Scientist: The target is the preprotein translocase subunit SecB from Listeria: MKLKNSIFRFENPVLTDMYFKVNDDFIKEKMDTDTESANGSIMVKREDDELNEALVRLTIIIGEKGDSFPFELKLTMESKFLWQEGIDEETINTLLTVNAPALLLAYIRPMVSSITDSSEYPTYHIPFIDFASTEMTPTEYND

The starting minibinder is: NNMTKKEKKEFARALNSILMRLADSGPEEALKFAEDLYEKVEDFDAKVIVDFAIQMVEVAIEFQERARRRQ

This is the structural model for those sequences.
Amino acid sequence: MKLKNSIFRFENPVLTDMYFKVNDDFIKEKMDTDTESANGSIMVKREDDELNEALVRLTIIIGEKGDSFPFELKLTMESKFLWQEGIDEETINTLLTVNAPALLLAYIRPMVSSITDSSEYPTYHIPFIDFASTEMTPTEYND
Amino acid sequence: NNMTKKEKKEFARALNSILMRLADSGPEEALKFAEDLYEKVEDFDAKVIVDFAIQMVEVAIEFQERARRRQ
Repeated sequence: MKLKNSIFRFENPVLTDMYFKVNDDFIKEKMDTDTESANGSIMVKREDDELNEALVRLTIIIGEKGDSFPFELKLTMESKFLWQEGIDEETINTLLTVNAPALLLAYIRPMVSSITDSSEYPTYHIPFIDFASTEMTPTEYND
Repeated sequence: NNMTKKEKKEFARALNSILMRLADSGPEEALKFAEDLYEKVEDFDAKVIVDFAIQMVEVAIEFQERARRRQ
């Protein structure tokens, strides 16, 4: 991947937590085929507002304990995001709460595919997640 | 800069349509849409948002290329 002199940029994302467990109690007839099997949560940490940097973390959770999904998979990735002076603070907040999570999801998708492709179940593909249209705690960065 | 906080969030939602194109039509169409949008927007902050969306699509292209090389 190419790094360029972009006004808003990111450091190479890292995987910080991973959990995968096959659901031994899975009952195929109870499988929920809706998109509710995948959830995401976002954390943004900005220690000093005078520094043009922030940590963004995305956790994706697929499946939950029970008999309605064949596995549980949790992945957490994070990156430091950095920007140049001159960007409006509202724009920075949008980038951190919408675009940065979307970028982290682009790294998570192939991991999910690779992990689930190694199981006896069909490969799972994460559906589109619209970070801008949902209120995800802590997407309100007044803290 | 003439965009309000609400308008910036609505613009970011419009940029999420790039993600839908990536999921449905492939990264080349998503990249083309995003690059065309970048040339059309005049607001500096909107250009920054679109530029970063382009970076995200470029990441997706890279991972898709890796998958093709492996079978």

All the structures and outcomes here are model predictions, untested by experiment.

Would you call the binder substitution R66I beneficial, detrimental or neutral?

Colleague: Neutral, by prediction. At this position in helix 3, neither the charged arginine nor the hydrophobic isoleucine keeps in contact with the target. The starting design remains the incumbent.

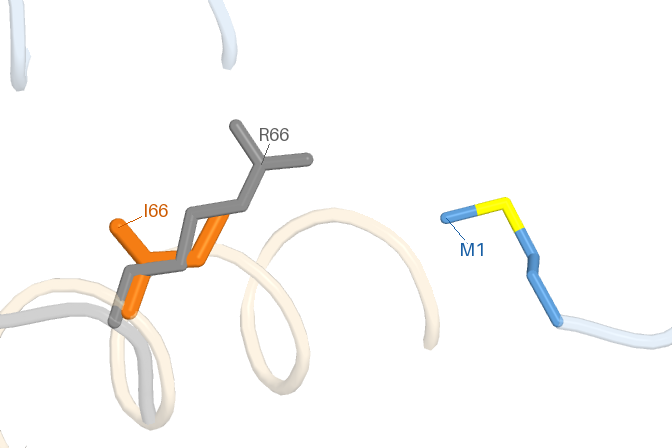
Binder substitution R66I near target M1, with the old side chain in gray, the new one in orange and target residues in blue. Only one of the repeated predictions is pictured each time, with dashes for its possible hydrogen bonds; some don't hold up in repeat predictions, and the text doesn't count them.

Scientist: Is F63L, also in helix 3, good or bad for binding?

Colleague: Neither, the model suggests, so it is not kept. Binder F63 rests against target Y107 and P110, while the smaller leucine reaches only Y107. The proline contact seems dispensable.

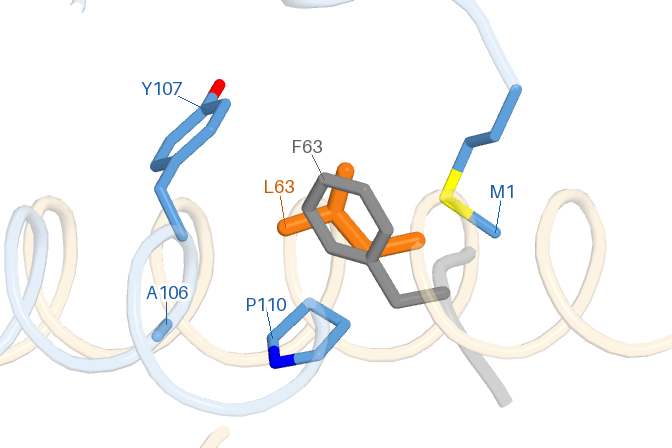
Binder F63L with target A106, Y107 and P110.

Scientist: Does N16W, in helix 1, make this a better binder?

Colleague: No, it is predicted to make a worse one. Binder N16 only grazes target V98, whereas tryptophan lies against target A102, F128 and D130. The added contact doesn't explain the loss, though a bulky ring may fit awkwardly here.

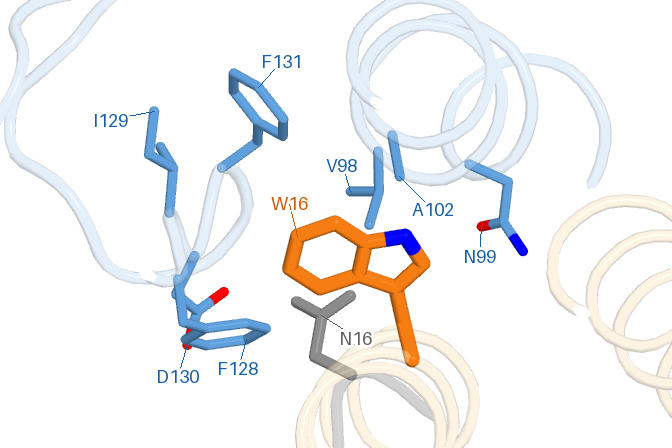
Binder N16W with target V98, A102, F128 and D130.

Scientist: Should the V59L candidate bind worse than the incumbent?

Colleague: Yes, worse in the prediction. Binder V59, in helix 3, sits against target Y107, and leucine adds contact with target L103. Both side chains are hydrophobic, so the trouble is probably leucine's length or shape.

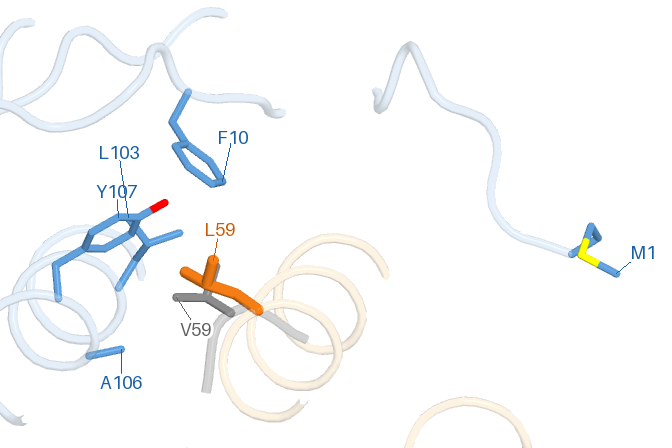
Binder V59L with target L103, A106 and Y107.

Scientist: With L19W, would the binder hold on more firmly?

Colleague: No, about as firmly as before, as modelled. Binder L19, in helix 1, touches target F128. Tryptophan finds no lasting partner and the binder shifts position, so the tie says little about that contact alone. The starting design stays.

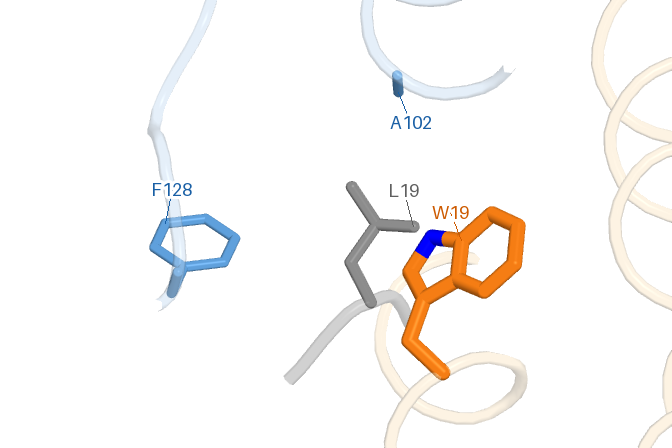
Binder L19W with target A102 and F128.

Scientist: Is binding lower or higher after K9E?

Colleague: Predicted binding is higher, and this candidate becomes the incumbent. Binder K9, in helix 1, only brushes target T94, while glutamate settles against it. Elsewhere, binder I49 loses contact with target L95. The reversed charge forms no salt bridge, so closer packing is a possible but incomplete explanation.

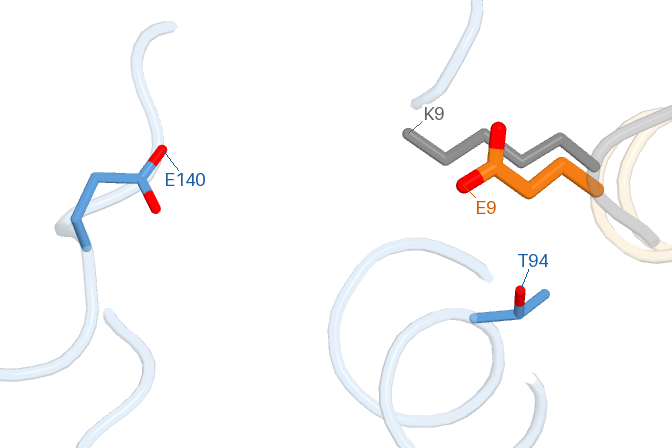
Binder K9E with target T94 and E140.

Scientist: With E9 in place, how would you label N16S?

Colleague: Detrimental, according to the model. Binder N16 now lightly touches target V98, N99, A102 and F128. The shorter serine grazes only N99, and binder K8 stops packing against target T91. Since tryptophan also loses here, a medium-sized side chain may fit best.

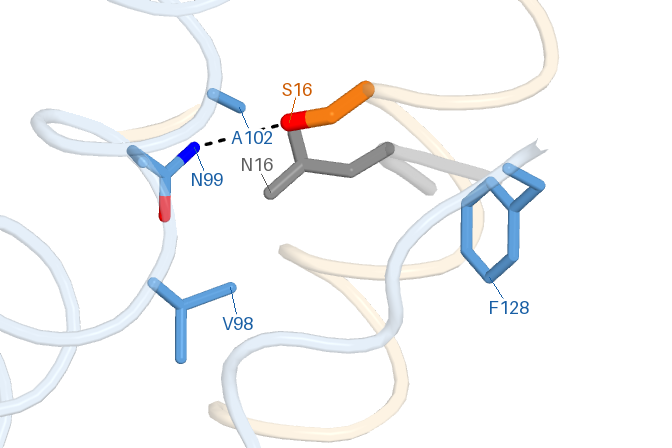
Binder N16S with target V98, N99, A102 and F128.

Scientist: Is R13Y good or bad for binding?

Colleague: It is expected to be bad. Binder R13, in helix 1, lies along target D130 and A132. Tyrosine keeps A132 but trades D130 for target V98 and F131. A flexible, positive side chain may suit the acidic D130 better than a ring does, although no salt bridge appears.

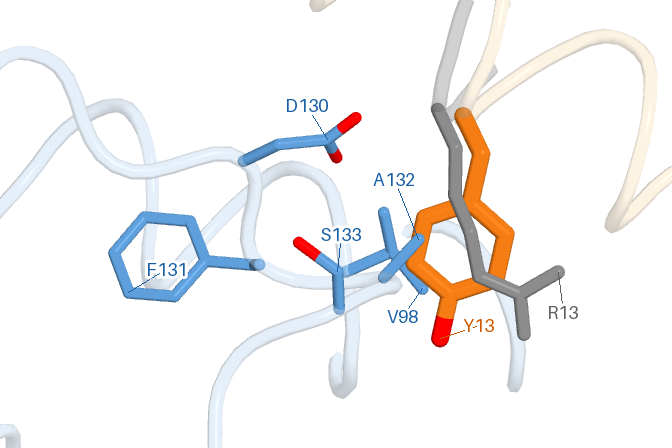
Binder R13Y with target V98, D130, F131 and A132.

Scientist: Does M56Q improve the binder?

Colleague: No, its predicted binding is no different. Binder M56, in helix 3, nestles against target A102 and L103. Glutamine keeps L103, gives up A102 and hydrogen-bonds to target N99. Binder N16 gains packing, but binder K8 loses its hold on target T91, and binder E9 nears the like-charged target E90. These changes may cancel, and methionine stays.

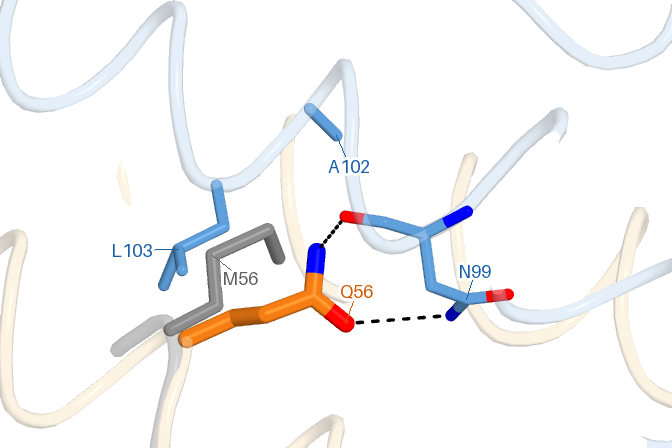
Binder M56Q with target N99, A102 and L103.

Scientist: Should R13E bind worse than the incumbent?

Colleague: Yes, the prediction is worse. Glutamate leaves target D130 and A132 and meets only target V98. Repulsion from D130 is plausible, but uncharged tyrosine also loses, so the shared cause may be losing arginine's contact with D130.

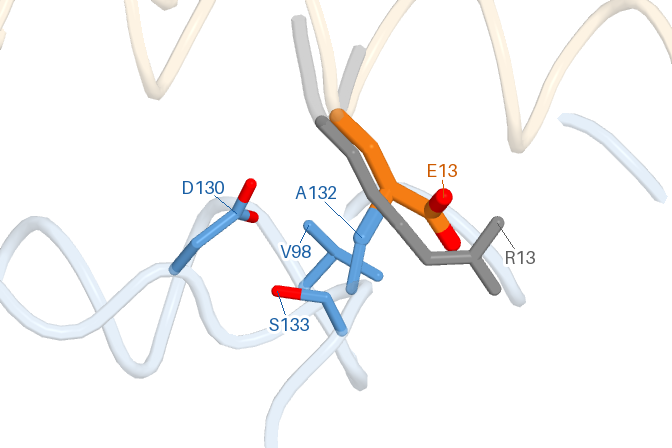
Binder R13E with target V98, D130 and A132.

Scientist: Would I49T give a firmer hold?

Colleague: No, the modelled hold is less firm. Binder I49, in helix 3, presses against target T91. The smaller, polar threonine only skims target T91, L95 and N99, and binder K8 loses its hydrogen bond and packing with T91. Binder F44 and F52 pick up target G86 and A100, apparently too little to compensate.

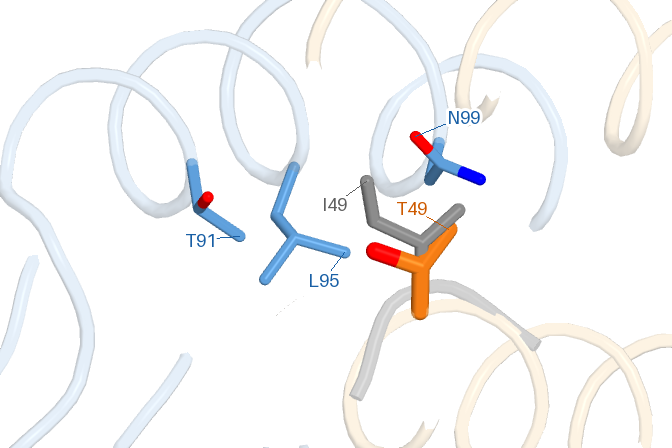
Binder I49T with target T91, L95 and N99.

Scientist: Does D24E lower or raise binding?

Colleague: Neither, as computed. At this helix 1 position, both acids form a salt bridge with target R109, so the extra length seems immaterial. Aspartate stays.

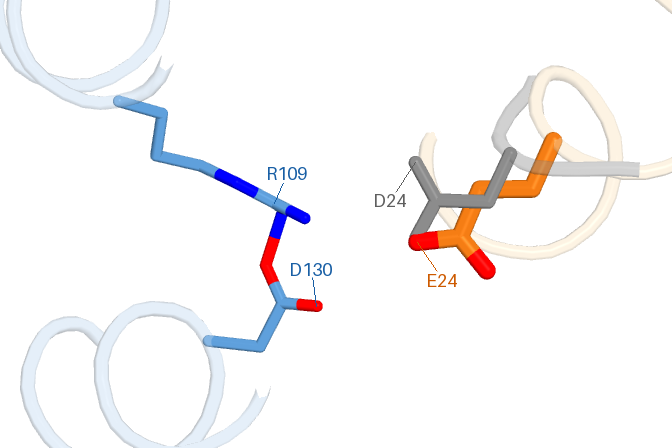
Binder D24E with target R109 and D130.

Scientist: Is M56N beneficial, detrimental or neutral?

Colleague: It is predicted to be neutral and is not adopted. Asparagine keeps target L103, loses A102 and hydrogen-bonds to the backbone of target N99. Binder R13 gains a hydrogen bond to the backbone of target A132, and binder V59 reaches L103, while binder K8 and E9 slip off target T91 and T94. As with glutamine, a polar contact may offset lost packing.

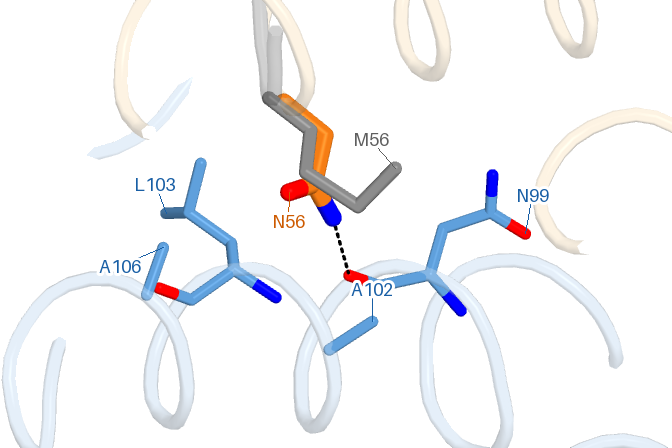
Binder M56N with target N99, A102 and L103.

Scientist: Good or bad for binding: K8G?

Colleague: Neither, in the prediction, so lysine stays. Binder K8, in helix 1, makes a salt bridge with target D88 and both hydrogen-bonds to and leans on target T91. Glycine gives all that up and just grazes target T94, while binder I49 regains target L95. Lysine's polar contacts may be worth little, perhaps because water competes for them.

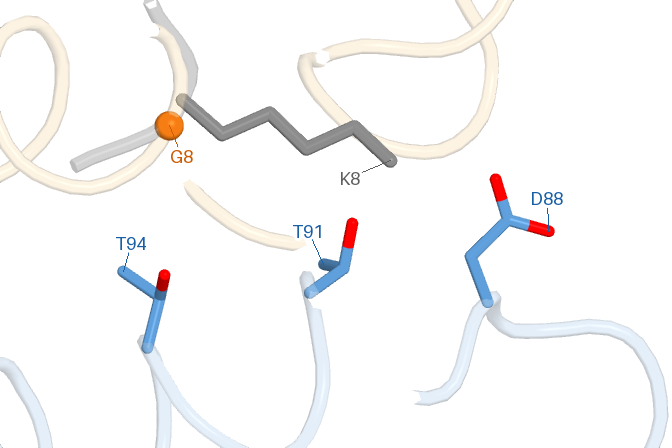
Binder K8G with target D88, T91 and T94.

Scientist: Does I49Q make a better binder?

Colleague: No, a far worse one, by prediction. Glutamine contacts target L95 as well as T91, but binder K5 leaves target E90, and binder K8 loses its salt bridge and hydrogen bond. Given the glycine result, K8's losses are unlikely to explain so large a drop. Together with threonine, this suggests that a polar group is poorly suited beside the hydrophobic L95.

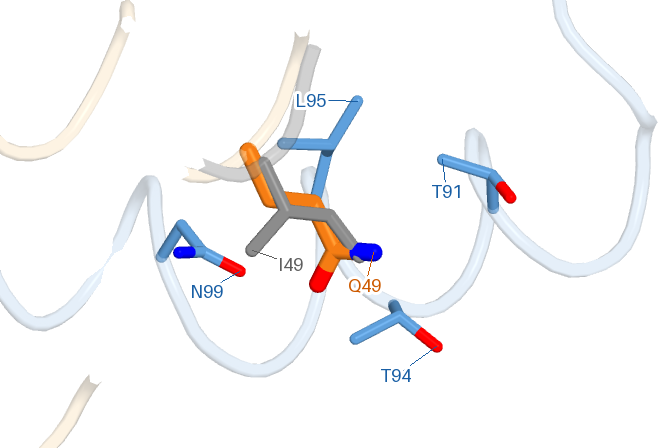
Binder I49Q with target T91, L95 and N99.

Scientist: Should V59L bind worse than the incumbent now that the design carries E9?

Colleague: Yes, the model expects far worse. Binder V59 here fits against target A106 and Y107, and leucine exchanges A106 for target L103. Binder M20 also loses target F128, and binder Q55 loses target F10. The longer side chain may be nudging the binder out of its seat.

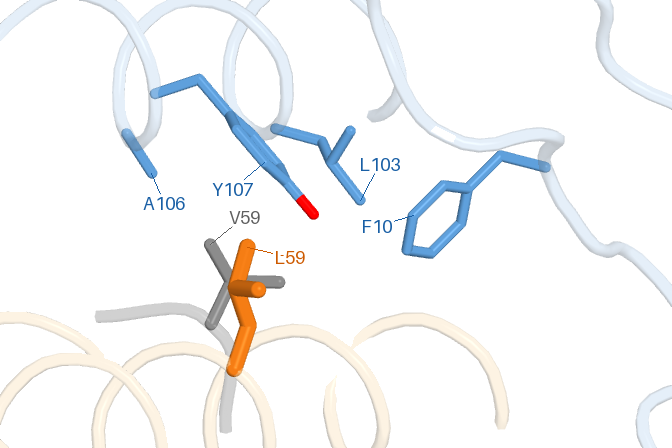
Binder V59L with target F10, L103, A106 and Y107.

Scientist: Would the binder hold on more firmly with K8L?

Colleague: Yes, more firmly as modelled, making this the new incumbent. Leucine gives up the salt bridge to target D88 and the hydrogen bond to target T91 but still packs against T91, and binder F52 gains contact with target R9. Since glycine only ties, the benefit probably comes from leucine's nonpolar packing or its helix-forming tendency, beyond simply removing the charge.

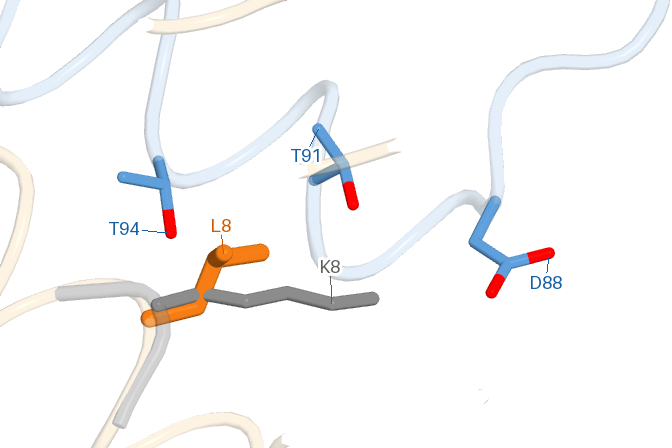
Binder K8L with target D88, T91 and T94.

Scientist: Which design is best overall?

Colleague: The one carrying K9E and K8L. Its predicted binding is far better than the starting design's, and the model is confident in its interface. Its sequence is: NNMTKKELEEFARALNSILMRLADSGPEEALKFAEDLYEKVEDFDAKVIVDFAIQMVEVAIEFQERARRRQ

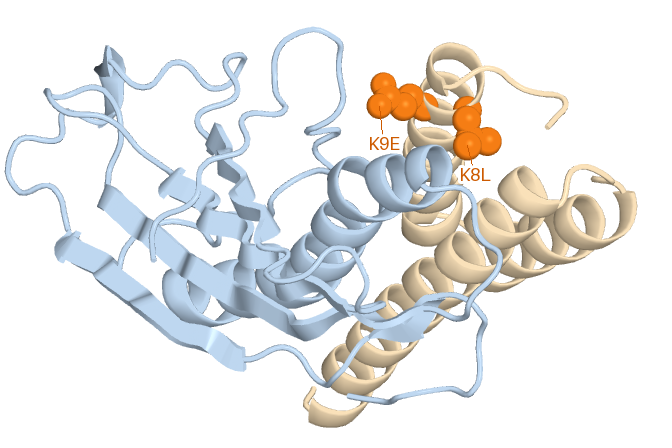
The final complex, with the target in pale blue, the binder in pale orange and the changed side chains at positions 8 and 9 as orange spheres.

Scientist: What does this target want from a binder?

Colleague: The predictions favor a hydrophobic face on helix 3. Binder F52 sits among target F8, F10, F81 and L103, binder F44 and V48 cover target I7, and binder Q55 hydrogen-bonds to target S6 and the F8 backbone. None of these is varied, so their importance is inferred from contacts. The most sensitive positions tried are 49, which favors hydrophobic isoleucine against target T91 and L95, and 59, which favors compact valine against target A106 and Y107. Position 56 tolerates amides, and 63 tolerates leucine.

On helix 1, the predictions favor leucine at 8 against target T91, glutamate at 9 against target T94, arginine at 13 beside target D130 and medium-sized asparagine at 16. Either acid at 24 pairs with target R109. They argue against polar residues at 49, leucine at 59, tyrosine or glutamate at 13, and tryptophan or serine at 16. Extra contacts alone are no sign of better predicted binding.